# Changing a nanobody's interface with a YbaB/EbfC protein

The target was a DNA-binding protein of the YbaB/EbfC family, from Pseudonocardiaceae. The site was a mostly helical surface, with small and nonpolar side chains at one end and charged ones at the other.

Target sequence: MAHYRDQRASALDYQRRLGEVAATATSPRRVVSVTVGGQGQVTDVSFPTGAYKRMAPAELASAILSTIAEARDKALDEAADLLAPMLPPGLDARQVMRGQADIGAVLPPEPPVVGLTEEEL

Starting nanobody: QVQLVESGGGLVQAGGSLRLSCAASRRTGEIGKMAWFRQAPGKEREFVAKIYWSDGDATYGDSVKGRFTISRDKGKNTVYLQMDSLKPEDTAVYYCAAKYLLVSGGSVSFYIYWGQGTQVTVSS

Predicted starting complex, target first:
């Protein structure tokens, strides 16, 4: 019972802290700034300068899209950092948050230690 | 296709310093962030540092905080790792990684690229 209550309290604290995540990214030349919450939701889009007034619509749309993507990636990093202490060793918080995405999956595997298999141990 | 080229590794005495560089040789999108990881023989790959490209915000692994500094030069598409107060336990192959984003046709895609690694050896 005490162990269950500790795990439940930790999960409720995670949900509370996740609700407080607000990650902001700003585009080059400060054209656009985007804030994203812990669940990936865009909560603010602002134009800190007047630079947007001199941009073609396609150029501005591209800046907005890339800035949203950067802010969402940053928010995912923050959410994953909150989740990581609750995961078993060896599980990647970002992979858990996004399904199968994993930086480790794109690295070449280490060469095997020669002669060491379960059958040989 | 993006190639990441690390440089600056080598042999150094404990207490010494090294500066690693990682340059992106081609650009087919925007860099969102770059990072350094390291792997010692027989150990799991360890996060060292990351930097968000647009604002320069940086995060460090616990084992290197206060000794290592990550920085970038946006004009050269290069990330740096200044390693000070080096210890024998810092001996590892250091890998550069970059997360790119590409905006095309109203969509955003992410791509992760890794360098081949550079050896850092710290002698006692």

All structures and effects on binding described here came from computer prediction, not from laboratory experiments. Residues are numbered sequentially along each chain, not by an antibody scheme, and belong to the nanobody unless marked as the target's. Each trial started from the best design so far and was compared with it.

## Trial 1: S54Y and D57G

In CDR2, S54 hydrogen-bonded to target E70, and D57 formed a salt bridge with target K74. The variant's predicted grip was about as tight as before, and neither change was kept. The pose shifted, Y54 rested against target P28, and W114 reached target P111, perhaps offsetting the lost polar contacts.

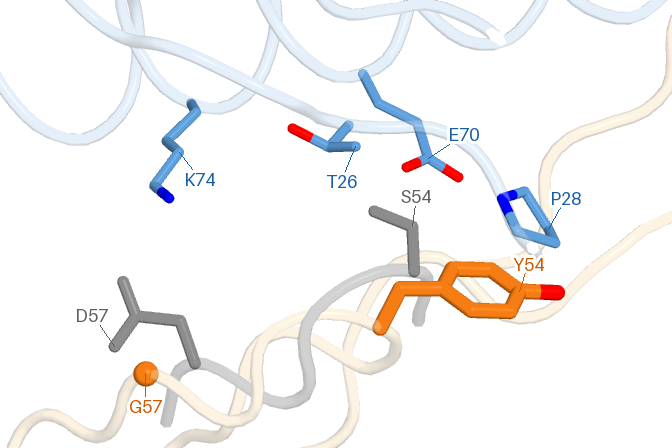
S54Y and D57G near target P28, E70 and K74, with old side chains gray, new ones orange and target residues blue. These views use one predicted model apiece and draw its polar contacts as dashes; some don't hold up in repeat predictions, and the text doesn't count them.

## Trial 2: K50Y and Y52Q

Both CDR2 residues engaged target D77, K50 by a salt bridge and Y52 by a hydrogen bond, while Y52 also lay against target K74. After these changes, predicted affinity was lower. The variant could not be placed reliably, and neither change could be blamed alone.

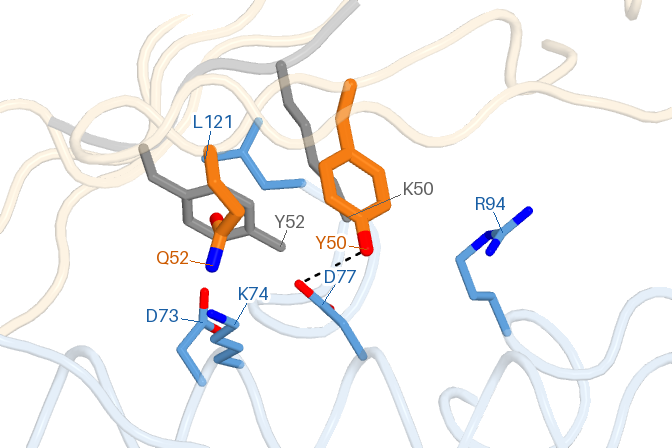
K50Y and Y52Q near target K74 and D77.

## Trial 3: V103T

In CDR3, V103 nestled against target S62, L65 and S66. The variant was expected to bind about as well as the best design so far, so valine stayed. In a shifted pose, threonine only grazed target S62 and S66, suggesting that close packing here mattered little.

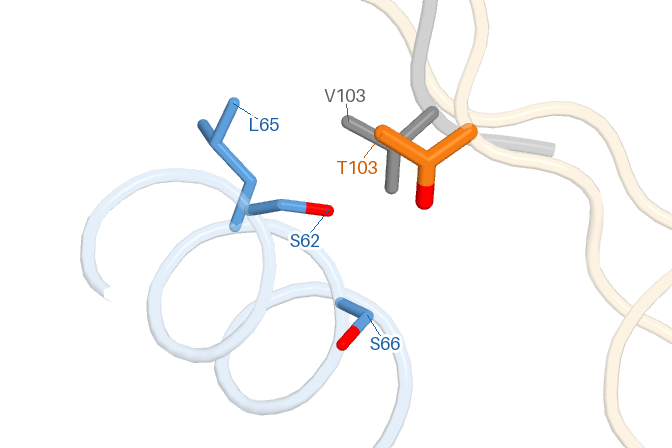
V103T beside target S62, L65 and S66.

## Trial 4: L101I

L101 in CDR3 touched target S66 and A69. The modelled interaction benefited, and L101I was carried forward. Isoleucine kept those contacts and added target E70, which also gained a backbone hydrogen bond with S54 as the pose shifted. Branching nearer the backbone may have fitted this helix better.

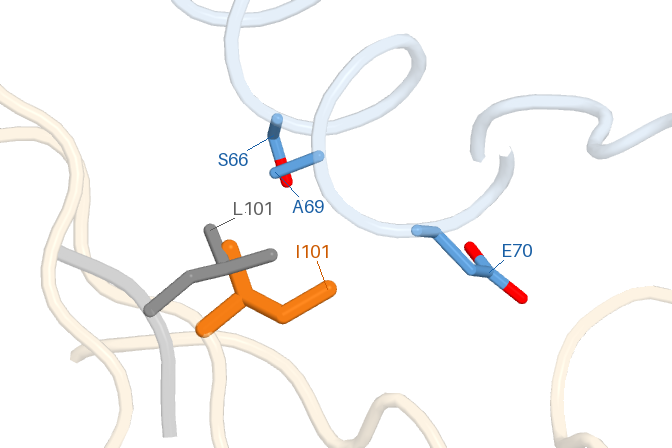
L101I beside target S66, A69 and E70.

## Trial 5: E30W and F110I

E30 in CDR1 brushed target P28 and S66, while F110 in CDR3 covered target A69 and D73. The computed grip was far looser. W30 made firmer contact with the same neighbours, but I110 had no stable partner and S54 lost its backbone hydrogen bond. Removing the ring was a plausible cause, though not an isolated one.

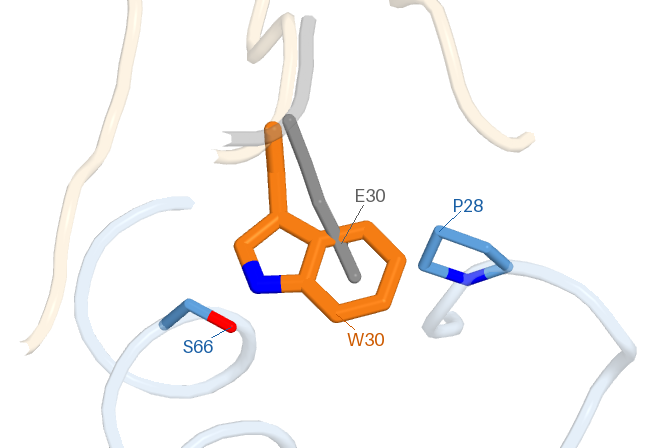
E30W beside target P28 and S66.

## Trial 6: K33G and Y52T

K33 in CDR1 formed salt bridges with target D73 and D77, and Y52 touched target K74 and D77. After the changes, predicted affinity was far lower. No dependable pose emerged, possibly because the shorter residues could not reach the charged patch.

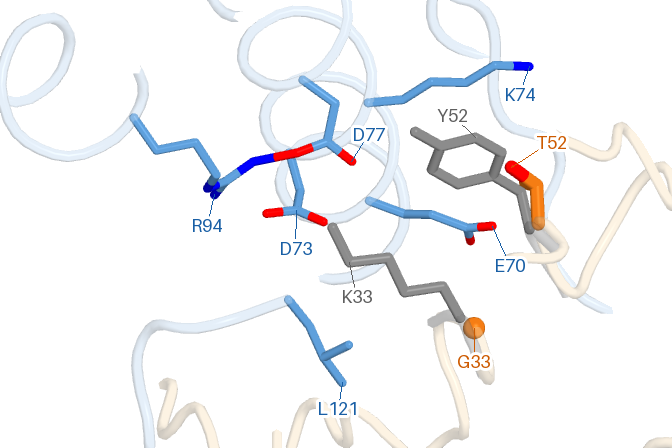
K33G and Y52T, laid onto the earlier design's pose, near target D73, K74 and D77.

## Trial 7: K50R and V103S

K50 paired with target D77, and V103 contacted target S62, L65 and S66. This variant was predicted to bind about as well as the best design so far and was not adopted. R50 bridged target D77 and D81, while S103 touched only target S62. The pose shifted, costing bonds from S54 to target E70 and from R45 to target E120, so gains and losses may have cancelled.

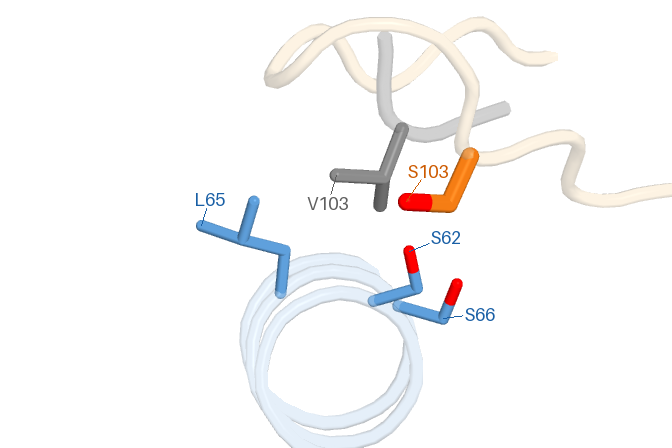
V103S near target S62, L65 and S66.

## Trial 8: Y52E

Y52 leaned on target K74 and hydrogen-bonded to target D77. The computed interaction suffered greatly, leaving no trustworthy pose. Glutamate might have paired with the lysine, but losing the ring and putting a negative charge near target D77 probably outweighed that.

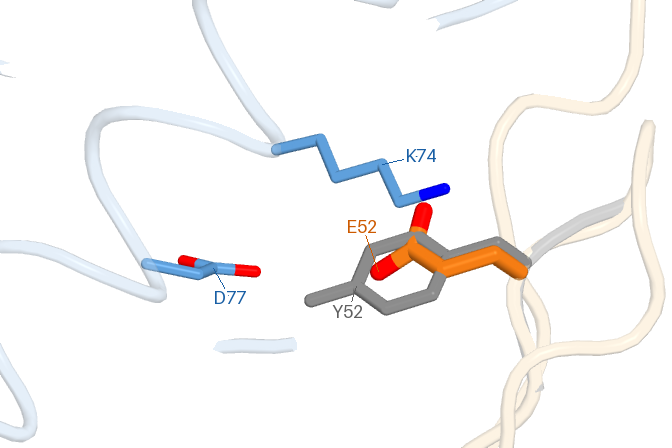
Y52E beside target K74 and D77.

## Trial 9: K33Y

K33 bridged target D73 and D77 and touched target L121, although it lay near the positive target R94. With tyrosine, the predicted grip was far looser and the pose uncertain. The salt bridges were probably worth more than any relief from repulsion.

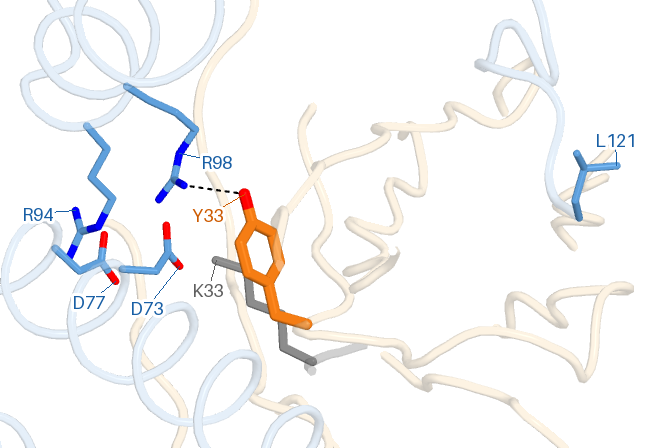
K33Y near target D73, D77 and R94.

## Trial 10: Y52M and K99G

Y52 contacted target K74 and D77, while K99 in CDR3 formed a salt bridge with target D73. After both changes, modelled affinity was far lower, with no reliable placement. Losing either the aromatic ring or the positive charge could have been responsible.

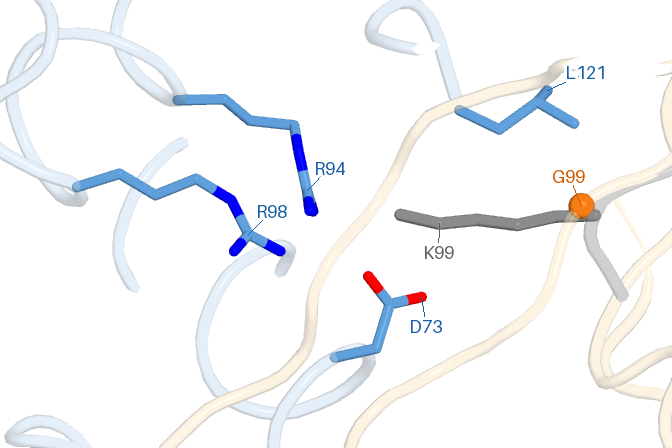
K99G, laid onto the earlier design's pose, near target D73, R94 and R98.

## Trial 11: V108Y and I112T

In CDR3, V108 touched target L65 and A69, and I112 lay against T117, E118 and L121 in the target's tail. The variant was expected to bind more avidly, and both changes were kept. Y108 contacted target A69 and hydrogen-bonded to target R72, while T112 made backbone hydrogen bonds with target T117. Y113 and W114 also gained tail contacts, so either change could have helped.

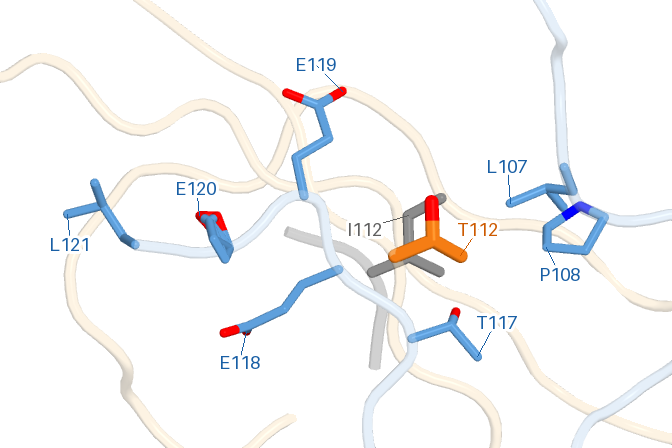
I112T near target T117, E118 and L121.

## Trial 12: S54R and F110Y

S54 hydrogen-bonded to target E70, and F110 sat over target A69 and D73. The predicted interaction benefited, and both changes were carried forward. R54 lay along target E70 and hydrogen-bonded to target T26, S66 and T67. Y110 kept the ring contacts and added a hydrogen bond to the backbone of target A69, while Y108 reached target I68. These gains apparently outweighed the loss of the salt bridge from D57 to target K74.

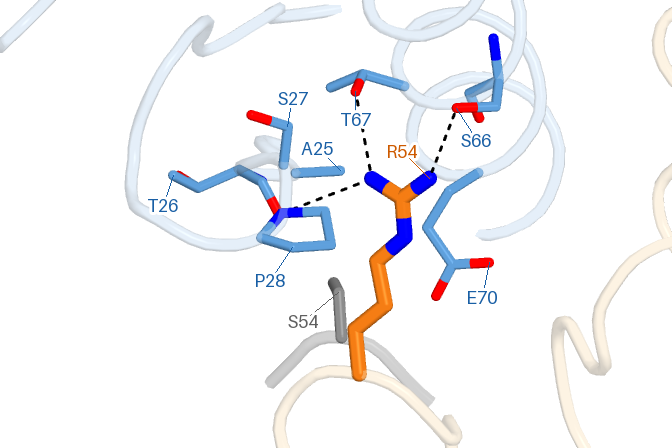
S54R among target T26, S66, T67 and E70.

## Trial 13: K33R

K33 still paired with target D73 and D77. With arginine, the modelled grip was far looser. Those salt bridges survived, but R54 traded hydrogen bonds to target S66 and T67 for a salt bridge with target E70, and I101 lost target S66. The bulkier side chain may have disturbed the wider fit despite conserving the charge.

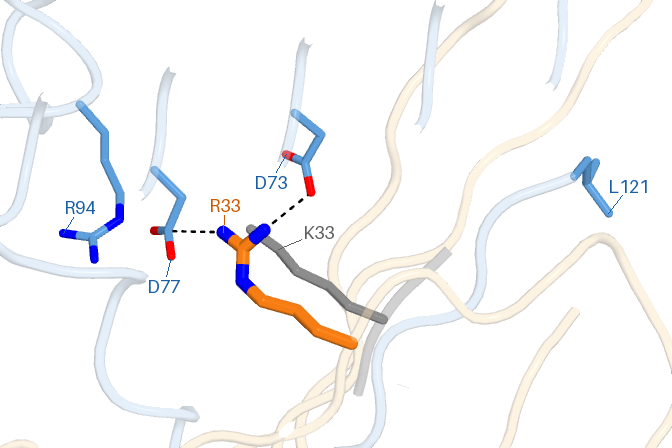
K33R near target D73, D77 and R94.

## Trial 14: Y108V and Y110F

Y108 touched target I68 and A69, while Y110 covered target A69 and D73 and bonded to the former's backbone. After both reversions, predicted affinity was far lower. V108 contacted target L65 and A69, and F110 kept its packing without the hydrogen bond. R54 and I101 also lost contacts, suggesting that the tyrosines had helped seat other residues.

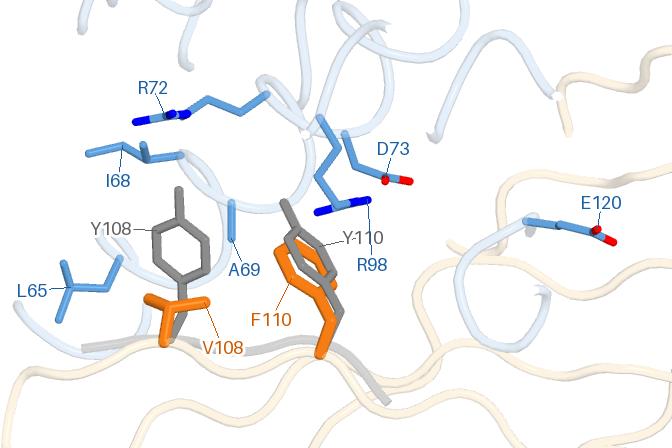
Y108V and Y110F near target L65, I68, A69 and D73.

## Trial 15: K50Q

K50 formed a salt bridge with target D77, close to target R94. The variant was expected to bind far less avidly than the best design so far. In a shifted pose, glutamine hydrogen-bonded to both, while R54 and I101 lost contacts. Neutral hydrogen bonds seemed a poor substitute for the positive charge.

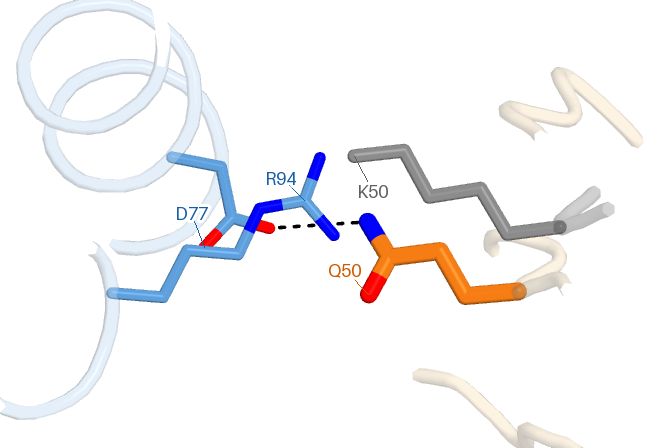
K50Q beside target D77 and R94.

## Trial 16: Y110T and T112M

Y110 engaged target A69 and D73, whereas T112 by now had no lasting target contact. The computed interaction suffered. The pose moved, and neither new side chain found a steady partner. The missing ring was the likelier cause, although the changes were not separated.

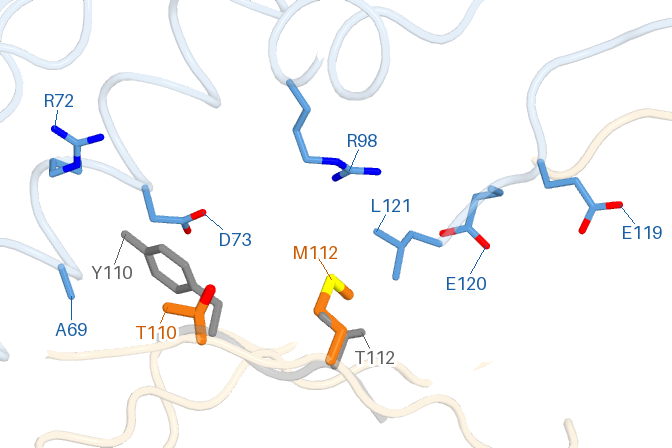
Y110T and T112M near target A69, D73 and L121.

## Trial 17: Y108V

Y108 rested on target I68 and A69. With valine, the predicted grip was looser. V108 touched target L65 and A69, while R54 and I101 lost contacts with target S66, so the larger ring probably supported the surrounding fit. The drop was smaller than in trial 14, implying that the Y110 hydroxyl contributed too.

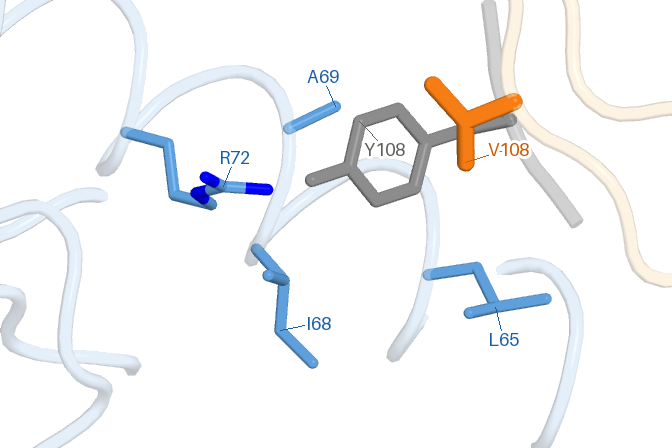
Y108V beside target L65, I68 and A69.

## Trial 18: Y52I and D55M

Y52 touched target K74 and D77, and its CDR2 neighbour D55 formed a salt bridge with target K74. After the changes, computed affinity was far lower and the pose unresolved. Aliphatic side chains presumably suited this charged surface poorly.

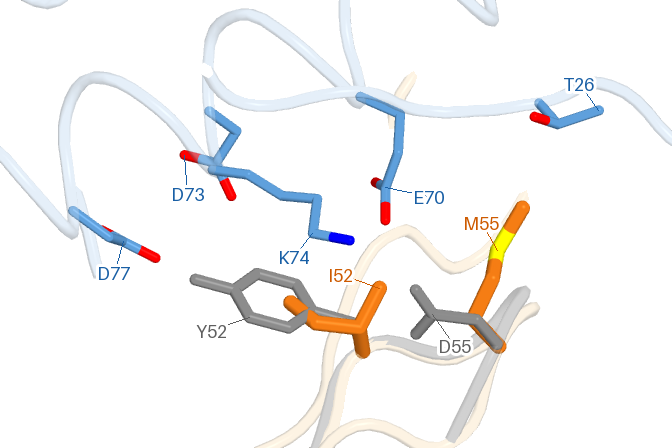
Y52I and D55M, laid onto the earlier design's pose, near target K74 and D77.

## What the target wants from a binder

The best design overall carried S54R, L101I, V108Y, F110Y and I112T. It was predicted to bind far better than the starting nanobody, with a confidently modelled interface.

Final sequence: QVQLVESGGGLVQAGGSLRLSCAASRRTGEIGKMAWFRQAPGKEREFVAKIYWRDGDATYGDSVKGRFTISRDKGKNTVYLQMDSLKPEDTAVYYCAAKYILVSGGSYSYYTYWGQGTQVTVSS

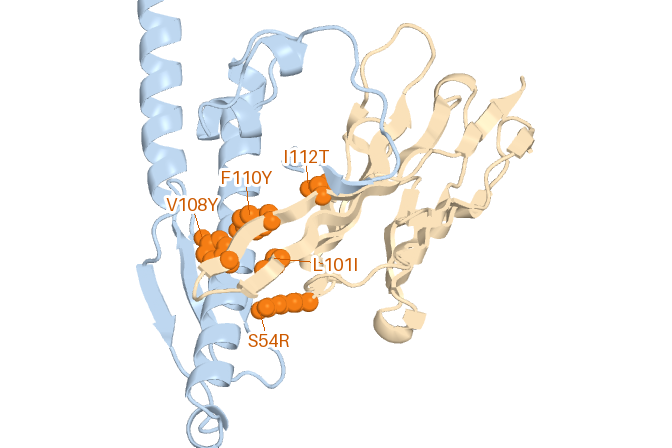
The final complex, with the target pale blue, the nanobody pale orange and side chains that differ from the start as orange spheres.

At the charged end of the site, the predictions favored positive side chains facing target D73 and D77. Position 33 did best with lysine, while position 50 also tolerated arginine in a paired change. Y52 was preferred beside target K74 and D77. K99 and D55 supplied further salt bridges, though neither was tested alone.

Around target A69, the predictions favored isoleucine at 101 and tyrosines at 108 and 110. Arginine at 54 offered a long reach for hydrogen bonding, although its own contribution was not isolated, and position 103 tolerated small polar residues.

The changes to avoid, by these predictions, were replacing K33 or Y52, neutralizing position 50, and removing the rings at 108 or 110.